Designing a binder against a proline-rich loop

Two prolines side by side, with an arginine just before them, are the most distinctive feature of this target site. Proline is rigid and greasy, so the pair offers a firm nonpolar surface, while the arginine beside it adds positive charge. The loop that holds them lies near a helix with both greasy and charged side chains. The target is a DUF3467 domain-containing protein from bacteria, and the binder is a 75-residue minibinder.

Target sequence: MAAEKPKKQENTEKQGLALPLEWYVPESIISRYATNMAVQFSGQEFIISFFEARPPLVIGSPDVVKKELEQMQAVRAECVARIIVSKERMPVFVNVLQQQIQRSLGHVDEEPD

Starting binder sequence: SSQRAIRKLQKLAKFAIDNPSRAWLRYLFYVSKAMKREDVAEIFSALSPREKRRLRKAAEEEGEKWLIDVLKSVQ

Predicted complex (target, then binder):
């Protein structure tokens, strides 16, 4: 009688885990560029808003362009995406972001304190 | 006045470098070309070496020959 060799030796991690996620991005999702972020806390939720600061649309002679530059008082920022995150899930998302920032810096040879 | 436009261009340059997007860099280049070369050169000469390199790379990517020449003159 031959013994069975289950593949549970893969450090037995995650064995018996419930349902895994299947990640899907619909074709309708369009990537938007963001230059600024605002985060608001309201009760049990965070509201994360991403903005794109956009230059003014100025067309004209050099004199017109200079005058419009002189008169510019603020940069217009338009909201391009807004999401709501539960209070309980926000720390998880922050950690994911922090991990990706560290990886983008290349070699990470130690954990900061 | 001309001085007011120079100060605004300086603020715009810092903003576009600190908030880089293709649209803001293109706007900066468009407005810069409406100014006198020597004024633009003076503004760009006051940028840090890192800021100058970023701006020159952006000008090269956009094919802004006039601005590339200005930036070379103030390296």
């Amino acid at each position: 009688m031959a013994a069975e060799k289950p593949k549970k030796q893969e450090n037995t991690e995650k064995q018996g885990l419930a349902l895994p996620l299947e990640w899907y991005v619909p074709e309708s999702i369009i990537s938007r560029y963001a230059t600024n972020m605002a985060v608001q806390f309201s009760g049990q939720e965070f509201i994360i808003s991403f903005f794109e600061a956009r230059p003014p649309l100025v067309i004209g002679s050099p004199d017109v362009v200079k005058k419009e530059l002189e008169q510019m008082q603020a940069v217009r920022a338009e909201c391009v995406a807004r999401i709501i995150v539960s209070k309980e899930r926000m720390p998880v998302f922050v950690n994911v972001l922090q991990q990706q920032i560290q990886r983008s810096l290349g070699h990470v040879d130690e954990e900061p304190d | 006045s001309s001085q007011r436009a120079i100060r605004k261009l300086q603020k715009l340059a810092k903003f576009a470098i600190d908030n880089p997007s293709r649209a803001w860099l293109r706007y900066l280049f468009y407005v810069s070309k409406a100014m006198k070369r020597e004024d633009v050169a003076e503004i760009f000469s006051a940028l840090s070496p890192r800021e100058k390199r970023r701006l020159r790379k952006a000008a090269e990517e956009e094919g802004e020959k006039w601005l590339i020449d200005v930036l070379k003159s103030v390296q």

No design described here was ever made or tested: the structures and the effects on binding are all computed, and whether any of these proteins really binds is unknown.

On the target, the prolines are P55 and P56, the arginine is R54, and the nearby helix includes V65, K66, L69 and E70. In the starting model, binder W24 packed against target A53, R54, P55 and V75, and its side chain hydrogen-bonded to the backbone of A53. Binder Y27 lay on both prolines, and binder V31 and A34 faced the target helix. This design was the first incumbent.

The first mutant carried N19Q. Binder N19, near the end of helix 1, made only slight contact with target T35. The mutation is predicted to improve binding, so Q19 was carried forward. The new side chain touched T35 just as lightly, while binder L9 and L12 now packed on target L69. The local contacts do not explain the gain.

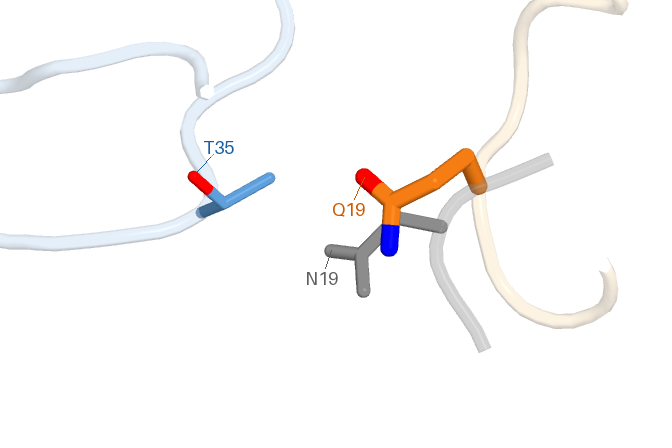
N19Q on the binder beside target T35, with the old side chain in gray, the new one in orange and the target in blue; the old binder is laid onto the new pose. The close-ups each come from a single predicted structure, whose polar contacts are dashed; the text follows the consensus of the predictions, so the two can differ.

Next came V31T, in binder helix 2. V31 had packed on target V65, K66 and L69. This mutant is predicted to impair binding, and the incumbent stayed. T31 kept only the contact with V65. Threonine is about the size of valine but carries a polar hydroxyl, which probably suits this largely greasy patch less well.

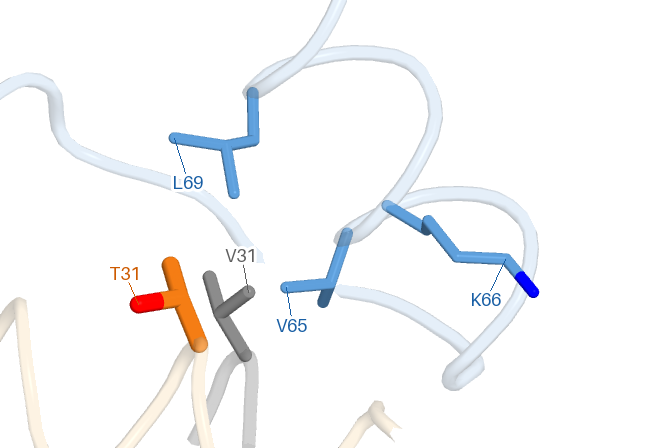
V31T on the binder, with target V65, K66 and L69.

Another mutant combined F15S/P20A/W24F. Binder F15 lightly touched target A53, P20 packed on target Y33, and W24 covered A53, R54, P55, P56 and V75 while its side chain hydrogen-bonded to the backbone of A53. Binding is predicted to be greatly impaired, so none of the three was kept. The model no longer placed the binder reliably, so there are no new contacts to read. Lost aromatic bulk at 15 and 24 may have contributed, but the three mutations cannot be separated.

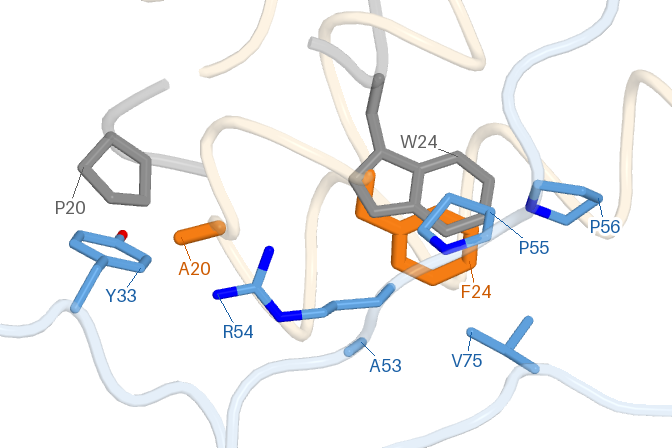
W24F and P20A on the binder, with target Y33, A53, R54, P55, P56 and V75.

The mutant P20D/A23R/Y27M changed the loop before helix 2 and two positions on that helix. P20 had packed on target Y33, A23 on P55, and Y27 on P55, P56, V58, V65 and L69. Together the mutations are predicted to improve binding, and all three joined the incumbent. The backbone of D20 now hydrogen-bonded to Y33, R23 formed a salt bridge with target E52, though close to the like-charged R54, and M27 kept both prolines, V65 and L69. The new charge pairing with E52 is a likely help, but this mutant alone cannot say which mutation mattered.

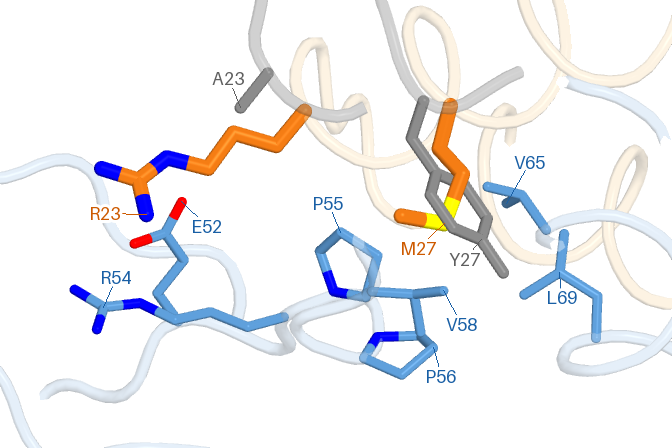
Y27M and A23R on the binder, with target E52, R54, P55, P56, V58, V65 and L69.

A34G was then tried alone. Binder A34, in helix 2, packed on target P62 and D63. The mutation is predicted to impair binding, and A34 was retained. G34 only grazed the same two residues, and neighboring binder K33 lost its contact with P62. The missing methyl group probably left too little to fill the space.

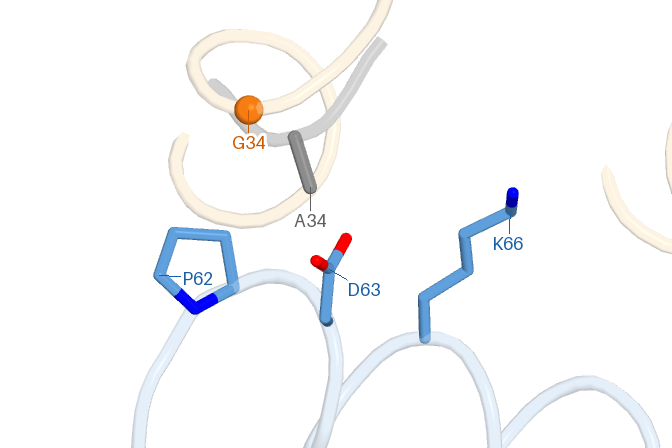
A34G on the binder, with target P62, D63 and K66.

R56M changed a residue in binder helix 4 that had no steady contact with the target. Predicted binding was about the same, and the incumbent kept R56. M56 made no steady contact either, so the lack of effect probably reflects its distance from the interface.

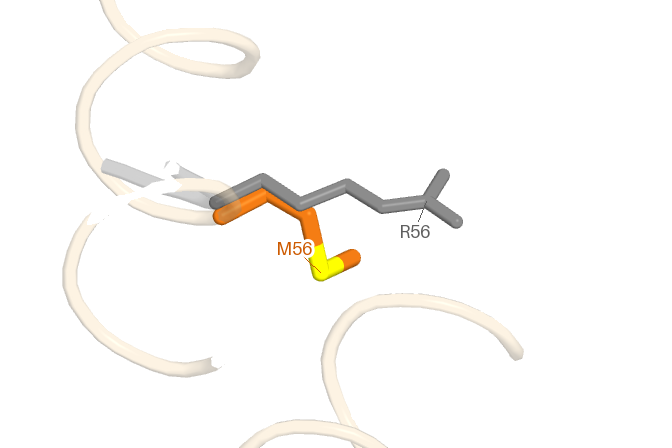
R56M on the binder, with no target residue close enough to be drawn.

The mutant S2D/R22F/A34G put the glycine together with changes at two positions that had no steady target contact; A34 still packed on P62 and D63. This combination is predicted to impair binding and was dropped. F22 brushed target Y33, D2 reached nothing steadily, and G34 again only skimmed P62 and D63. Since A34G had shown a similar loss alone, it may account for much of this one.

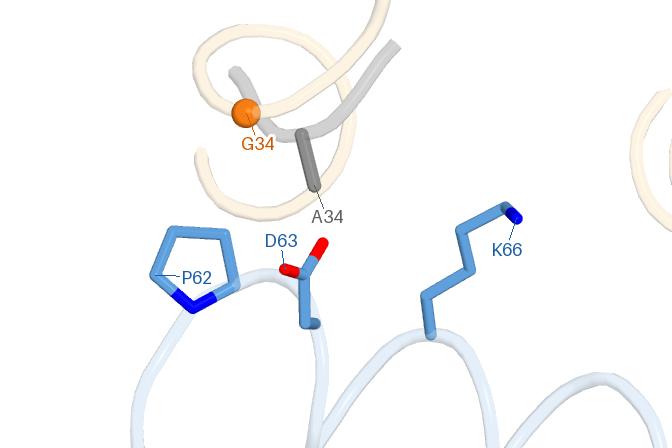
A34G on the binder, with target P62, D63 and K66.

M27Y restored the starting tyrosine at binder position 27, where M27 packed on target P55, P56, V65 and L69. It is predicted to impair binding greatly, and M27 stayed. Y27 still lay on both prolines and now met M72, but it lost V65 and L69. Methionine is slimmer and more flexible than tyrosine, which may let it serve the prolines and the helix together.

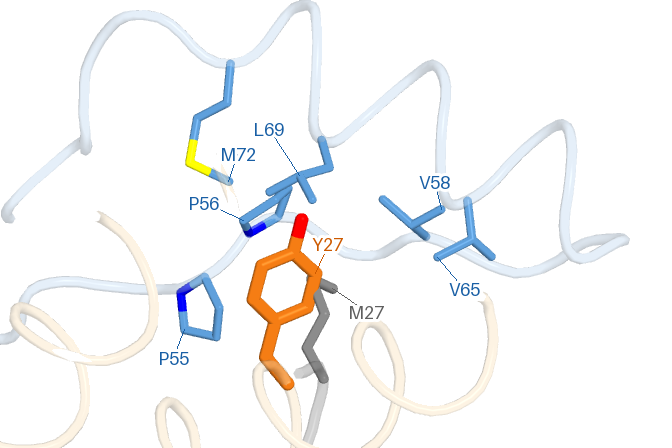
M27Y on the binder, with target P55, P56, V58, V65, L69 and M72.

In A5N/K33S/A34W/R53N, binder A5 had packed on target E70, K33 on P62, A34 on P62 and D63, and R53 on D113. The mutant is predicted to impair binding greatly, and the incumbent was unchanged. No dependable placement came out of the model. Tryptophan may be too large for the space that alanine filled at 34, but the other three mutations could also be at fault.

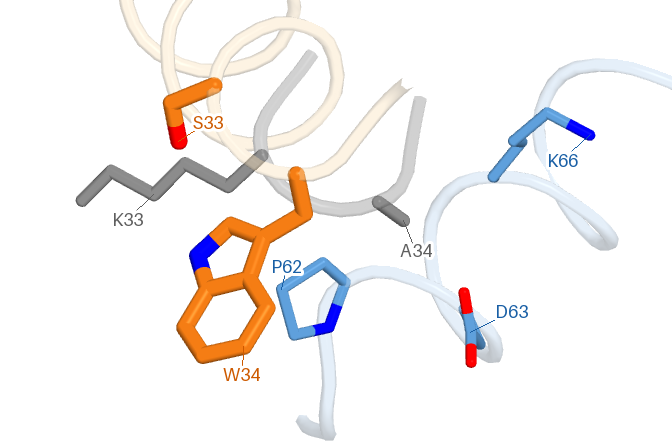
A34W and K33S on the binder, with target P62, D63 and K66.

R23Y tested binder position 23 alone. R23 packed on target E52 and P55 and held the salt bridge with E52, with R54 close by. A large impairment of binding is predicted, so R23 remained. Y23 still packed on E52 and P55, but the salt bridge was gone. Losing the positive charge opposite E52 is the likely reason.

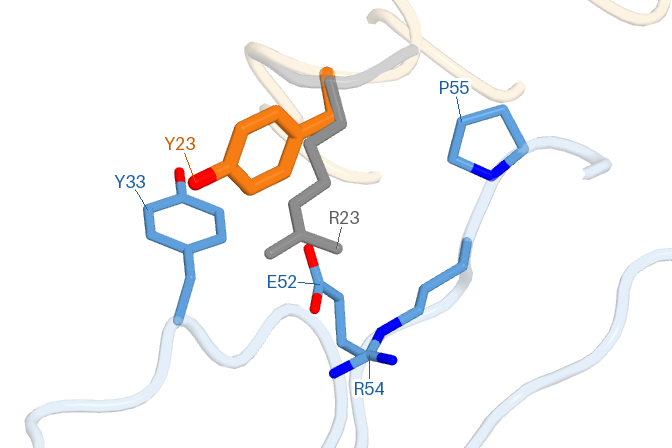
R23Y on the binder, with target Y33, E52, R54 and P55.

The mutant D20N/R23G/M27L/E60K touched three interface positions and one, E60, without steady contact. D20 hydrogen-bonded to target Y33 through its backbone, R23 paired with E52, and M27 covered P55, P56, V65 and L69. The group is predicted to impair binding greatly and was set aside. N20 kept the backbone hydrogen bond, G23 barely reached P55, and L27 lost P55 but kept the rest. The lost salt bridge at 23 fits the result, though the other mutations may share in it.

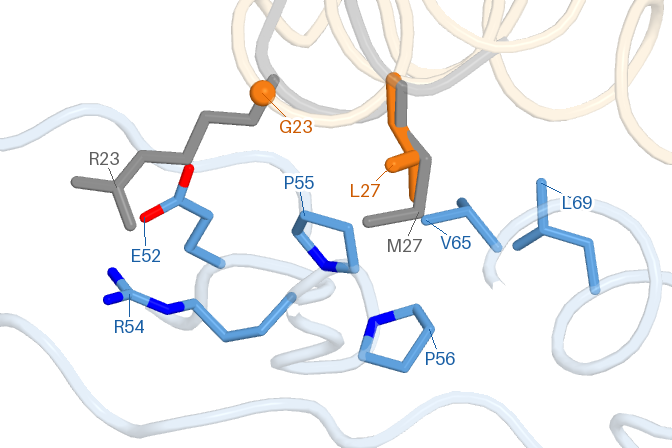
M27L and R23G on the binder, with target E52, R54, P55, P56, V65 and L69.

A5V/D20E/A34G combined changes at a residue packed on target E70, one whose backbone hydrogen-bonded to Y33, and one packed on P62 and D63. It is predicted to impair binding greatly, and the incumbent held. V5 gained K66, E20 kept the backbone hydrogen bond, and G34 once more lost most of its contact. The predicted loss was larger than for A34G alone, so another mutation, or the combination, probably added to it.

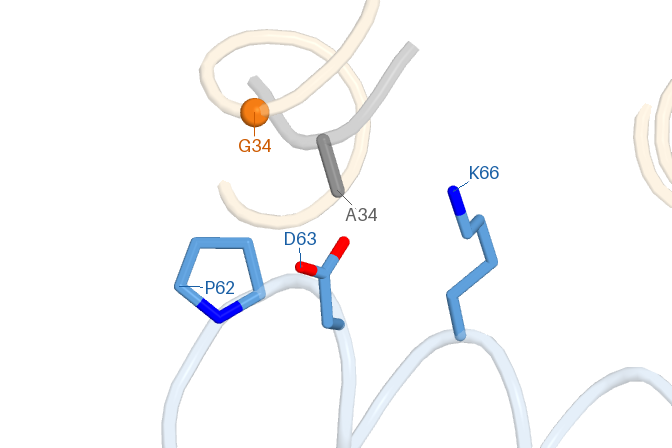
A34G on the binder, with target P62, D63 and K66.

In F15Y/R23N/W24L/K33D, F15 had packed on target A53 and V75, R23 had paired with E52, K33 had met P62, and W24 had spread over R54, P55, P56, L69, M72 and V75. Binding is predicted to be greatly impaired, so the mutant was discarded. Its placement was too uncertain to give contacts. Replacing tryptophan with the smaller leucine may have cost coverage, but no single mutation can be blamed.

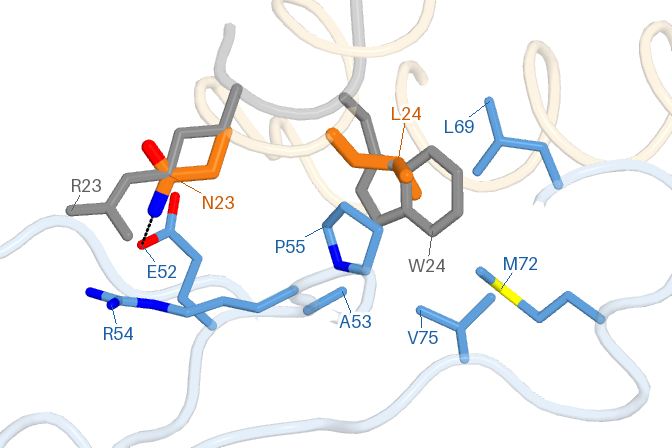
W24L and R23N on the binder, with target E52, A53, R54, P55, L69, M72 and V75.

S2D/F15M/S21G/S32M altered two positions with no steady contact, 2 and 32, along with F15, which packed on target A53 and V75, and S21, which lightly touched T35 and A53. The mutant is predicted to improve binding, and all four mutations were carried forward. M15 kept V75, G21 still brushed T35, M32 touched nothing steadily, and D2 came near the like-charged E70. The contacts give no clear reason, and the gain belongs to the group.

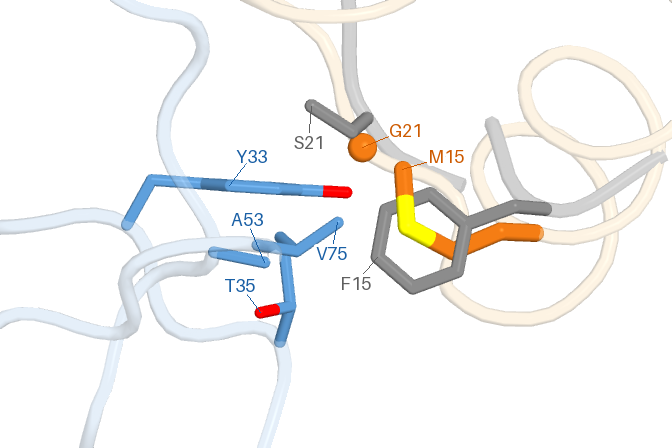
F15M and S21G on the binder, with target Y33, T35, A53 and V75.

The next mutant was A5P/L9M/G21A/Y30Q. A5 packed on target E70, L9 and G21 made slight contact with L69 and T35, and Y30 packed on S61, P62 and V65 while its side chain hydrogen-bonded to the backbone of G60. It is predicted to impair binding greatly, and the incumbent was kept. P5 still packed on E70, M9 lost its light contact, A21 touched T35 and A53, and Q30 only brushed P62. The loss of the aromatic ring at 30 is a plausible cause, though not an isolated one.

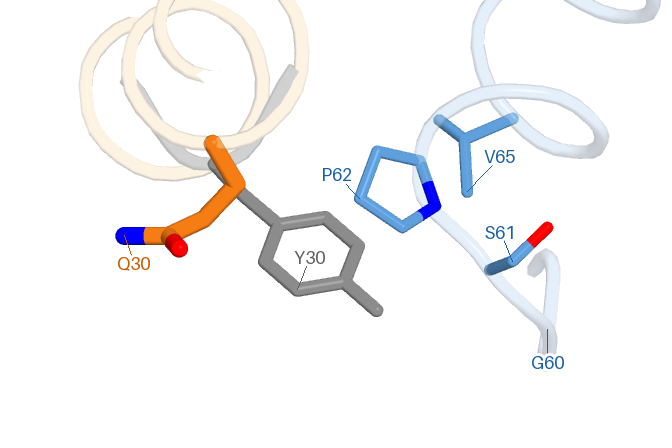
Y30Q on the binder, with target G60, S61, P62 and V65.

R4Q/L28D/R56I changed R4, which packed on target E70, L28, which lightly touched L69, and the distant R56. Binding is predicted to be greatly impaired, and the incumbent stood. The model gave no trustworthy placement. A negative charge at 28, where a greasy leucine had been, is a likely problem, but R4Q may also have hurt.

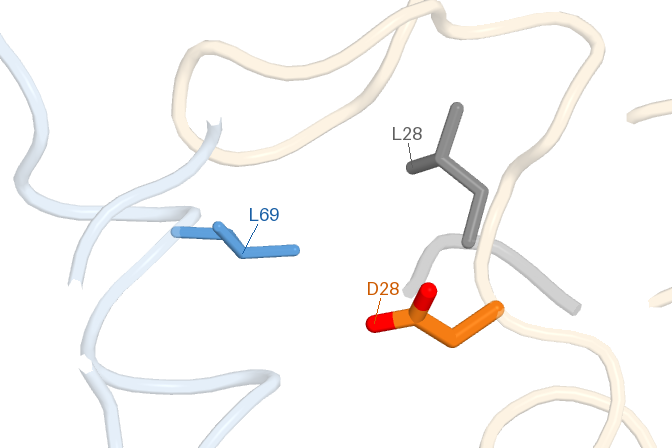
L28D on the binder, with target L69; the variant is laid onto the earlier design's pose.

The overall best was therefore the incumbent carrying S2D, F15M, N19Q, P20D, S21G, A23R, Y27M and S32M. It is predicted to improve binding greatly over the starting design.

Final binder sequence: SDQRAIRKLQKLAKMAIDQDGRRWLRMLFYVMKAMKREDVAEIFSALSPREKRRLRKAAEEEGEKWLIDVLKSVQ

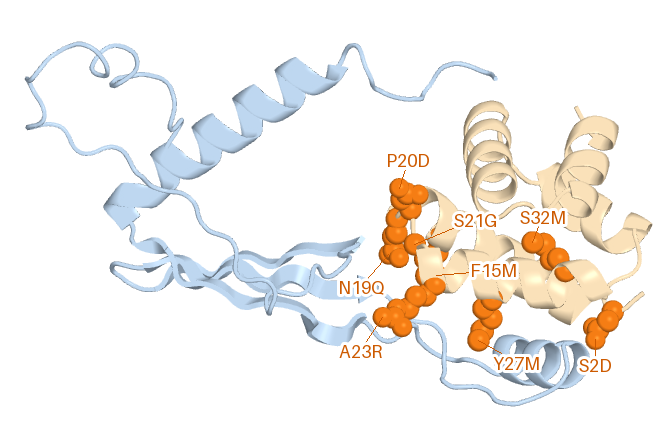
The whole final complex, with the target in pale blue, the binder in pale orange and the side chains that differ from the start as orange spheres.

The predictions favor a binder whose helix 2 covers the prolines and the target helix together. At 23 they favor a positive side chain facing target E52: tyrosine did much worse alone, and glycine and asparagine appeared only in losing groups. At 27 they favor flexible, greasy methionine over tyrosine; leucine was never tested alone. At 31 valine is preferred to threonine, and at 34 a small alanine to glycine, while tryptophan there remains suspect. W24 and Y30 carry broad contacts and are best left aromatic, although their replacements were always tested in company. At 19 glutamine is favored over asparagine for reasons the contacts do not show. D20 and M15 came in with improving groups, so their own shares are unknown. Things to avoid are lost charge opposite E52, polar groups against V65 and L69, and gaps beside P62. Changes far from the interface, such as R56M, promise little.